# Stepwise substitutions in a minibinder against a PaaX-like protein

The target was the transcriptional repressor PaaX-like central Cas2-like domain-containing protein from a Patescibacteria bacterium.

Target sequence: MKKNFGENLLIAIGEFSLAVWDVFSRESLSKKMLKMGGVDTRYFNRSLKRYENSGLIKSFKKDDKKYYQLTEKGFLKLNEHQIKKGFNLKQKRWDGRWRLVIFDVPEERKYAREALRRRLKFFKFFPFQKSVFVFPYPCEKEIRALGEYFKINDMIEIIITDCLGSRNEEIKSFFNL

Starting binder sequence: MEEKKKELYEYLVRQAAFILKLFKNQIKDESEDDEEAKKKFEKLKKKFEKEFEKDFKKQYKKLLQ

The predicted pose of the binder on its target:
């Protein structure tokens, strides 16, 4: 199994905030569904254990049920992979449009603001202004995930435009477009 | 009892939704085009929905005993 299984498992755990995996029932619905989809439950369990041991997910019990969720390390790792995957789209055709990530984060949340800036710079967004970053490819899903993680999602706007004014050619050159 | 029925339903929905999302992405990655992926996923989803209903009825019946 299987192309990208580990990454898809992490994505699924992160999508629902809490994933339920019933390890105490012999005939749990999730085990039946895994088998119907052709996935060995032992392989699935080993993948969960590997991610827990590496600190990417954690488990807890509530009302005699076991739940999984991403750790901070897991979320950042997944987000990094997703953006790099999207950024590595030399084979994809540019649609001629720019994505401006604009944020207005109050001073009491300055650590979240700086963390967002560092991530955008790391992923090679162009720093158009102090709180305005430009990217040529679709990125809203990834940016919203960062905003949710830092709890500033409602302070971030994404605007799509086909023109960056006098800097348009400079920024095209930056992205080798 | 109605509260227990709701708790059982939500527990099963969380199990099913998580596994369904895993397979949706897996099928998309293994398929050559979006139409093929959609057909495979919908076929699997229908099987999961039938199993969900059967399992919920079985477990809810046990709650009433």

All structures were modelled, and every effect on binding came from a computed interface score rather than an experiment.

## 1. Phe23Met

The starting design served as the first reference. Phe23, in the binder's first helix, lay against target Leu34, Gly37 and Val39 and was replaced by methionine. The substitution was predicted to be harmless but offered no gain, so it was not kept. Met23 retained Gly37 and Val39 and exchanged Leu34 for target Met1, suggesting that a long, flexible nonpolar chain could stand in for the ring.

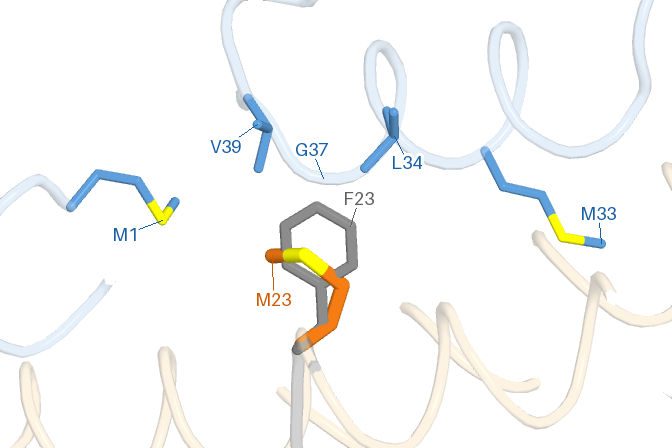
Phe23Met, with the old side chain in gray, the new one in orange, and target Met1, Leu34, Gly37 and Val39 in blue. Dashes in these pictures mark polar contacts in a single prediction; the description keeps to bonds found in a majority of the models.

## 2. Ile19Phe

Binder Ile19, a first-helix residue touching target Ser30, Met33, Leu34 and Phe44, became phenylalanine. This variant was predicted to bind more tightly and became the reference.

Phe19 met the same residues, and its larger ring probably filled this mostly hydrophobic site more completely. Elsewhere, binder Leu44 gained contact with target Met36, while binder Leu22 and Phe52 drew away from target Phe44 and Leu29, respectively. Binder Gln15 also lost its hydrogen bond to the backbone of target Ser30.

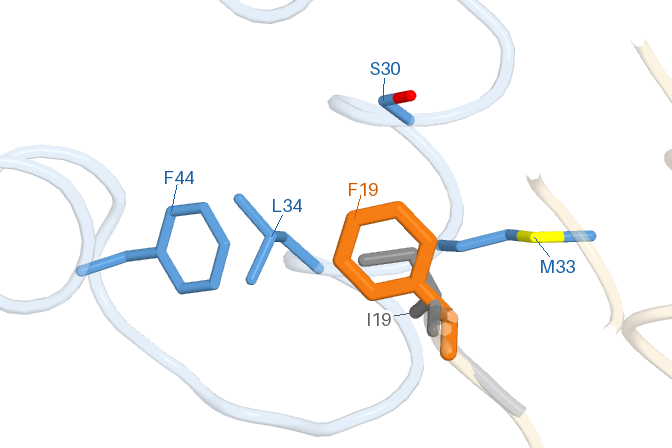
Ile19Phe beside target Ser30, Met33, Leu34 and Phe44.

## 3. Phe52Met

In the binder's second helix, methionine replaced Phe52, which now only grazed target Leu29. The predicted effect was neutral, and Phe52 stayed. Met52 made firmer contact with Leu29, but covering that leucine more closely apparently added little.

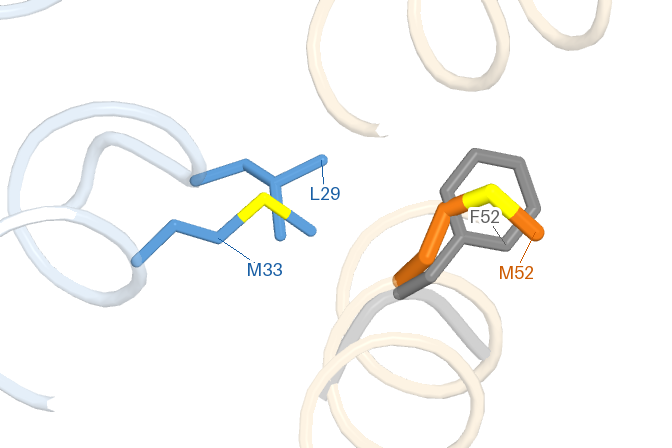
Phe52Met with target Leu29 and Met33.

## 4. Asp29Ser

Asp29 of the binder's first helix rested against target Asn4 and formed hydrogen bonds to it and to Asn8. Changing it to serine left predicted binding about the same, and the reference stood. Ser29 kept only the bond to Asn8, so a small polar group seemed sufficient, even without the negative charge or the link to Asn4.

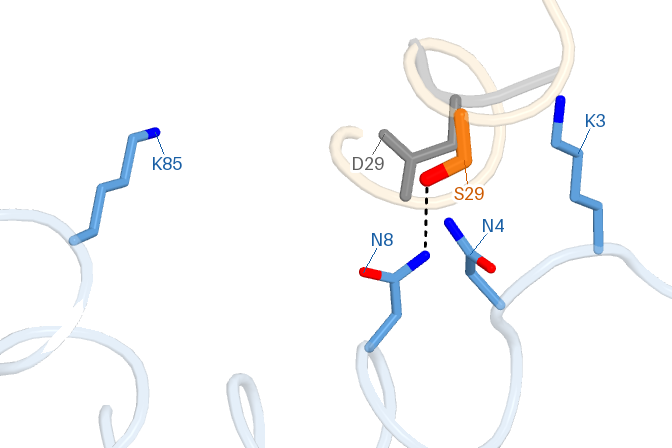
Asp29Ser near target Lys3, Asn4, Asn8 and Lys85.

## 5. Asp55Lys

This step reversed the charge of binder Asp55, a second-helix residue in contact with target Leu29. The lysine variant was neither superior nor inferior by the score and was set aside. Lys55 touched target Ser28 and Leu29 and donated a hydrogen bond to the backbone of Glu27. The cost of ordering a flexible, well-hydrated side chain may have offset these additions.

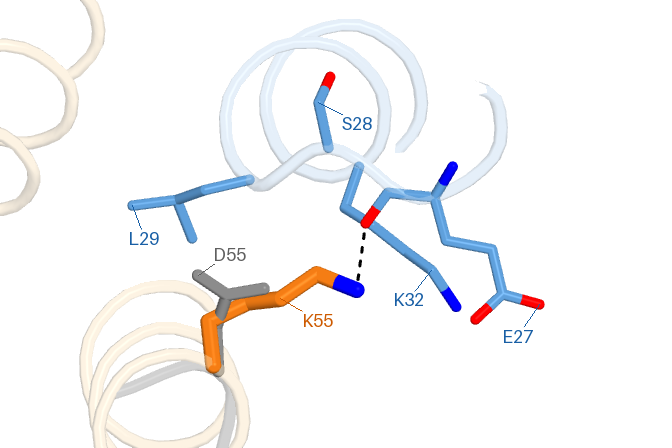
Asp55Lys alongside target Glu27, Ser28, Leu29 and Lys32.

## 6. Leu22His

Histidine replaced Leu22, which sat in the binder's first helix against target Phe5, Asn8 and Leu9. The variant was predicted to bind more weakly, and leucine was retained.

His22 kept those neighbours and added a hydrogen bond to the Leu9 backbone, while binder Tyr11 gained contact with target Ala19. A likely explanation was that burying a polar ring beside Phe5 and Leu9 cost more in lost hydration than the new bond repaid.

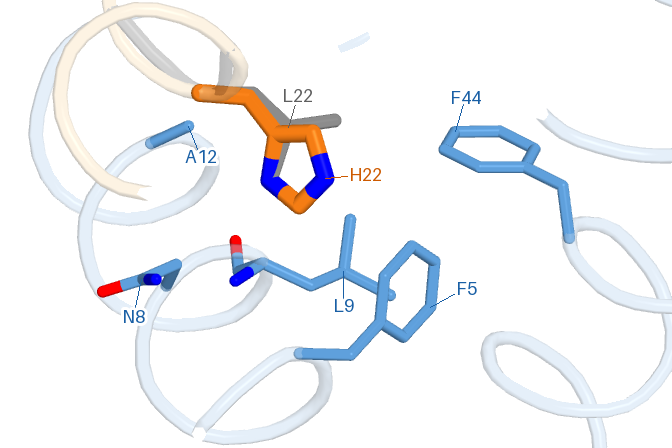
Leu22His among target Phe5, Asn8, Leu9, Ala12 and Phe44.

## 7. Tyr11Glu

Tyr11, in the binder's first helix, leaned on target Val20, Lys65 and Tyr67 and was changed to glutamate. Predicted binding hardly moved, leaving the reference in place. Glu11 lost Val20 and Tyr67 but stayed against Lys65 and formed a salt bridge with it. The charge pair may have compensated for the missing aromatic surface.

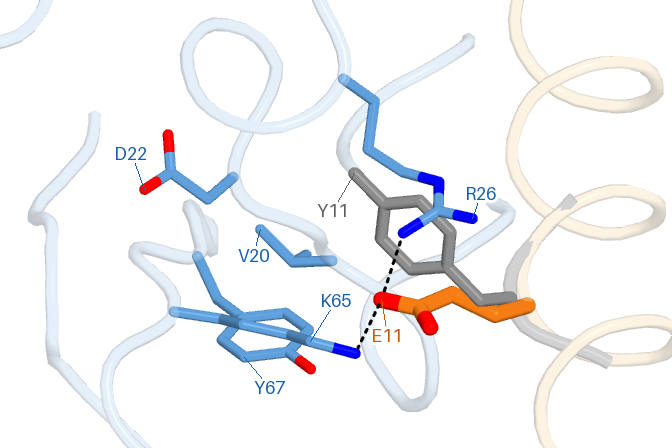
Tyr11Glu with target Val20, Lys65 and Tyr67.

## 8. Asp29Pro

Binder Asp29, the hydrogen-bond partner of target Asn4 and Asn8, was exchanged for proline. The predicted effect was negative, and the substitution was dropped.

Pro29 made no lasting contact with the target, and binder Gln26 lost its hydrogen bond to the backbone of target Lys3. Unlike serine, proline had no side-chain group with which to bond to Asn8. Lacking a backbone amide hydrogen, it may also have distorted this part of the first helix.

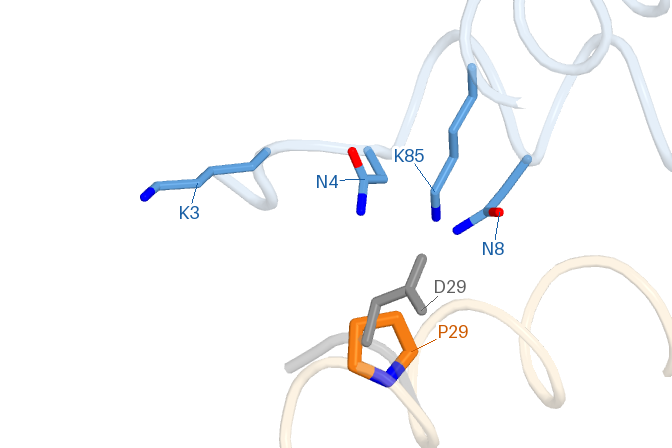
Asp29Pro near target Lys3, Asn4, Asn8 and Lys85.

## 9. Tyr11Phe

Substitution by phenylalanine removed the hydroxyl from binder Tyr11, whose target neighbours were Val20, Lys65 and Tyr67. The variant was comparable to the reference by the score and was not adopted.

Phe11 kept Lys65 and Tyr67 and touched target Ala19 in place of Val20. Binder Gln15 also reached Ala19 and hydrogen-bonded to its backbone. Together with the glutamate result, this suggested that position 11 tolerated quite different chemistries.

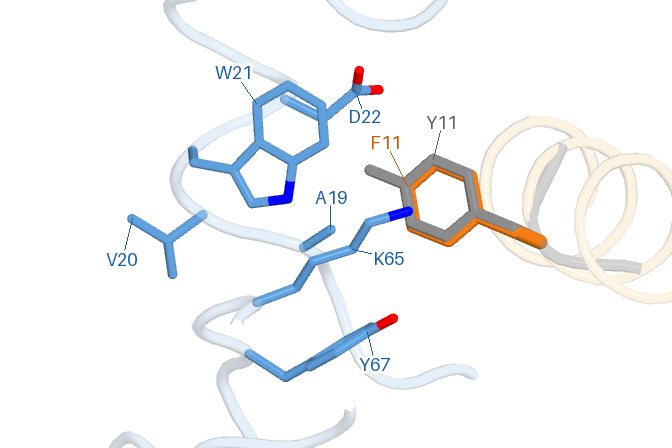
Tyr11Phe with target Ala19, Val20, Lys65 and Tyr67.

## 10. Ala16Leu

Ala16 in the binder's first helix, whose only target contact was Met33, became leucine. The substitution was predicted to be helpful and joined Phe19 in the reference.

Leu16 still touched only Met33, so no new partner accounted for the gain. Its larger aliphatic side chain probably buried more of that methionine than alanine's methyl group could, complementing binder Phe19 and Phe48, which also lay against it.

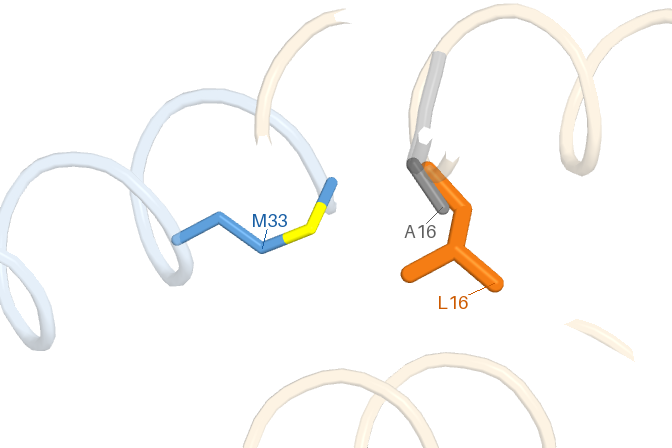
Ala16Leu beside target Met33.

## 11. Glu51Asp

Glu51 in the binder's second helix contacted target Leu29, Lys32 and Met36 and formed a salt bridge with Lys32. Shortening it to aspartate was predicted to be harmful, so glutamate remained. Asp51 touched only Met36. Because the charge was unchanged, the likely problem was reach: with one methylene fewer, the carboxylate no longer paired with Lys32.

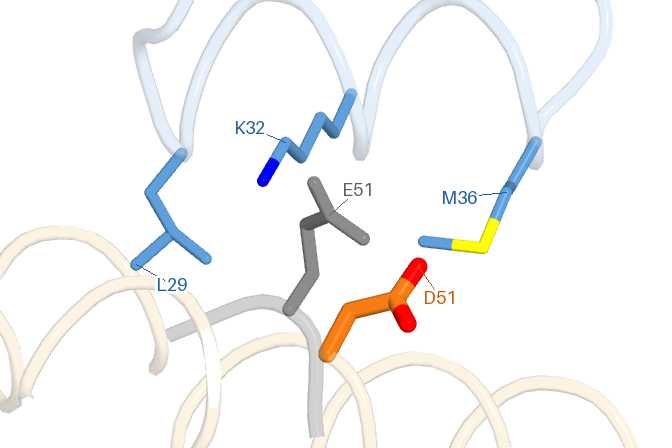
Glu51Asp alongside target Leu29, Lys32 and Met36.

## 12. Leu22Phe

Phenylalanine took the place of binder Leu22 against target Phe5, Asn8 and Leu9. The variant was predicted to bind about as tightly as the reference and was not carried forward.

Phe22 preserved these contacts and extended to target Phe44, although binder Gln26 lost its bond to the target Lys3 backbone. Tolerance of this ring supported the inference that histidine had been disfavored for its polarity more than its size.

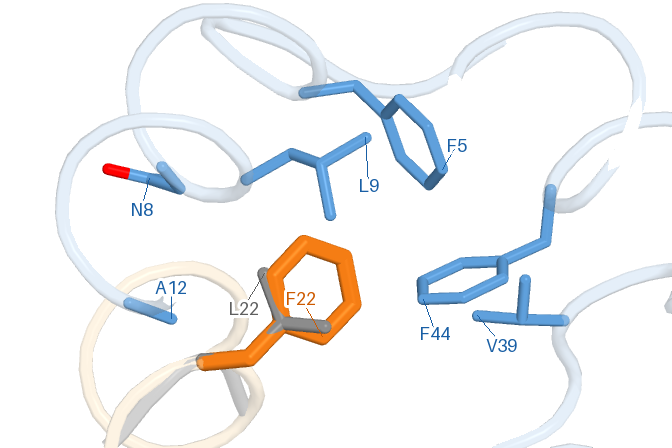
Leu22Phe among target Phe5, Asn8, Leu9 and Phe44.

## 13. Phe23Trp

Binder Phe23, which covered target Leu34, Gly37 and Val39, was enlarged to tryptophan. The result was inferior by the score, and the reference was unchanged.

Trp23 held the same partners, reached target Phe5 and hydrogen-bonded to the backbone of target Met33. Binder Phe18 and Phe52 gained contact with target Leu9 and Leu29, respectively. However, binder Leu44 parted from target Gly37, and binder Glu51 no longer rested against target Leu29 and Lys32. The bulky indole may have disturbed the seating of the second helix enough to outweigh the added contacts.

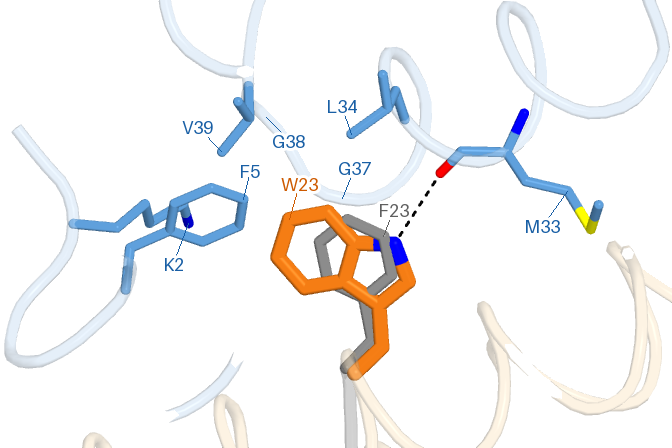
Phe23Trp with target Phe5, Met33, Leu34, Gly37 and Val39.

## 14. Gln26Ile

Gln26, in the binder's first helix, touched target Phe5 and hydrogen-bonded to Asn8 and the backbone of Lys3. Replacing it with isoleucine had a neutral predicted effect, and glutamine was kept.

Ile26 gave up those bonds and lay against target Lys2 and Phe5, while binder Gln15 gained a hydrogen bond to the target Ala19 backbone. The new interactions may have balanced the loss, or the original bonds may have contributed little.

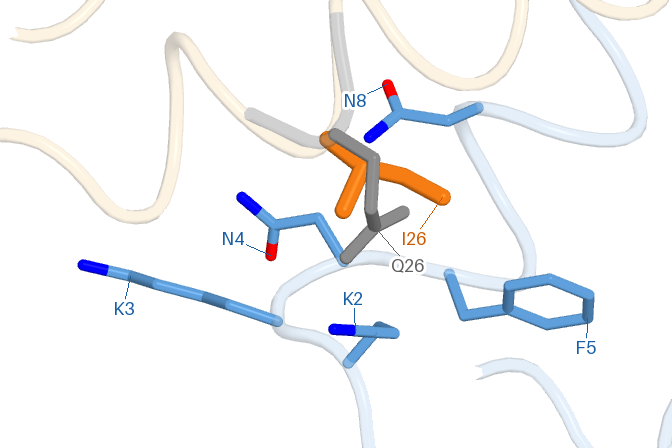
Gln26Ile near target Lys2, Lys3, Phe5 and Asn8.

## 15. Phe23Leu

Leucine was substituted for binder Phe23, whose ring spanned target Leu34, Gly37 and Val39. This variant was predicted to bind far more weakly and was discarded.

Leu23 touched only Gly37, and binder Glu51 lost its close packing with target Leu29 and Lys32. Methionine had also lacked a ring and missed Leu34, yet it still reached Val39. The shorter, branched leucine therefore probably left too much of this hydrophobic patch uncovered.

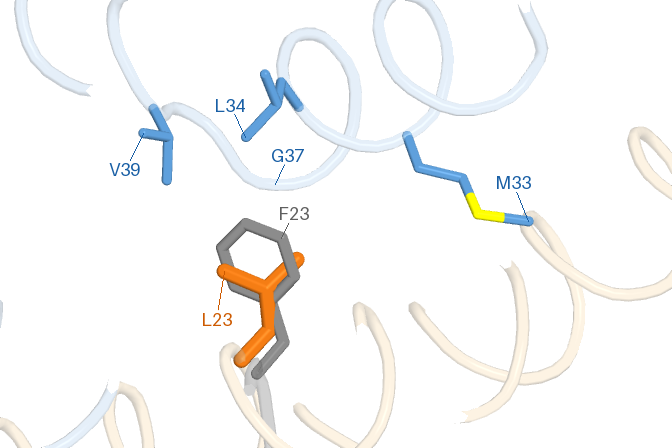
Phe23Leu with target Met33, Leu34, Gly37 and Val39.

## 16. Phe18Ala

Phe18 in the binder's first helix contacted target Ala12, Ile13, Phe16, Ala19, Trp21 and Phe44. Truncating it to alanine was predicted to be harmless but brought no advantage, and the reference was retained.

Ala18 touched only Phe16, and binder Tyr11 gained contact with target Tyr67. The contacts did not explain why losing so broad a surface mattered so little. Binder Glu51 again loosened against target Leu29 and Lys32, suggesting that this shift alone had not caused the penalties at position 23.

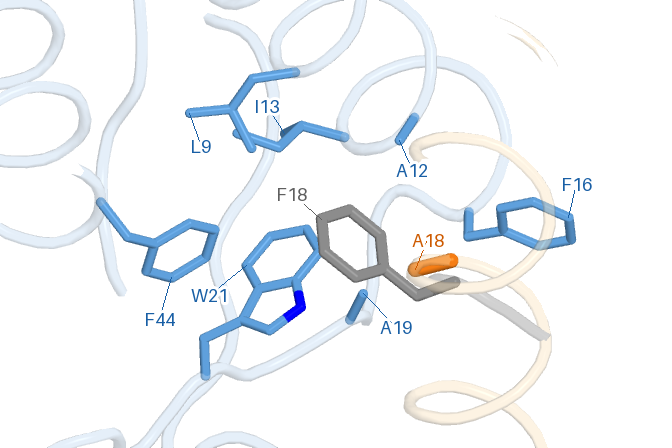
Phe18Ala among target Ala12, Ile13, Phe16, Ala19, Trp21 and Phe44.

## Final design and the target's preferences

The best design carried Ile19Phe and Ala16Leu. It was far superior to the starting design by the score, and its interface was predicted with confidence.

Final binder sequence: MEEKKKELYEYLVRQLAFFLKLFKNQIKDESEDDEEAKKKFEKLKKKFEKEFEKDFKKQYKKLLQ

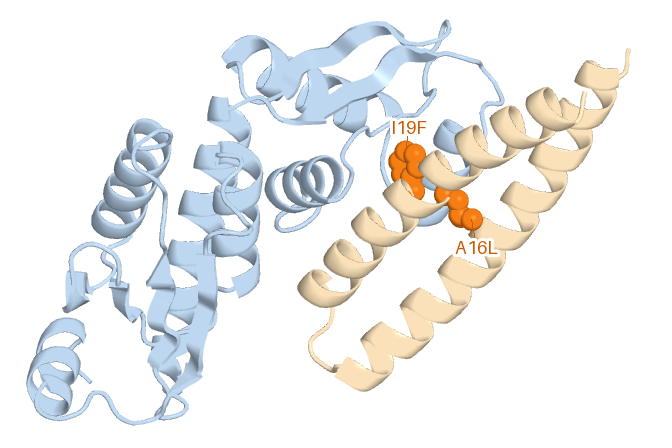
The final complex, with the target in pale blue, the binder in pale orange, and the side chains introduced by Ala16Leu and Ile19Phe as orange spheres.

The predictions favored well-fitted hydrophobic side chains over the target surface formed by Met33, Leu34, Gly37, Val39 and Phe44. On the binder, this meant leucine at position 16, phenylalanine at 19, and phenylalanine or methionine at 23. They also favored a nonpolar residue at binder position 22, either leucine or phenylalanine, facing target Phe5 and Leu9.

Among polar contacts, the predictions preferred glutamate at binder position 51, long enough to pair with target Lys32, and aspartate or serine at 29 to hydrogen-bond with target Asn8. Binder positions 11, 18, 26, 52 and 55 tolerated the substitutions tried, each made singly.

The choices to avoid, by these predictions, were leucine at 23 above all, along with tryptophan at 23, histidine at 22, proline at 29 and aspartate at 51. An extra hydrogen bond or salt bridge did not by itself signal tighter predicted binding. Both gains came from placing a larger nonpolar side chain against target residues that the position already touched.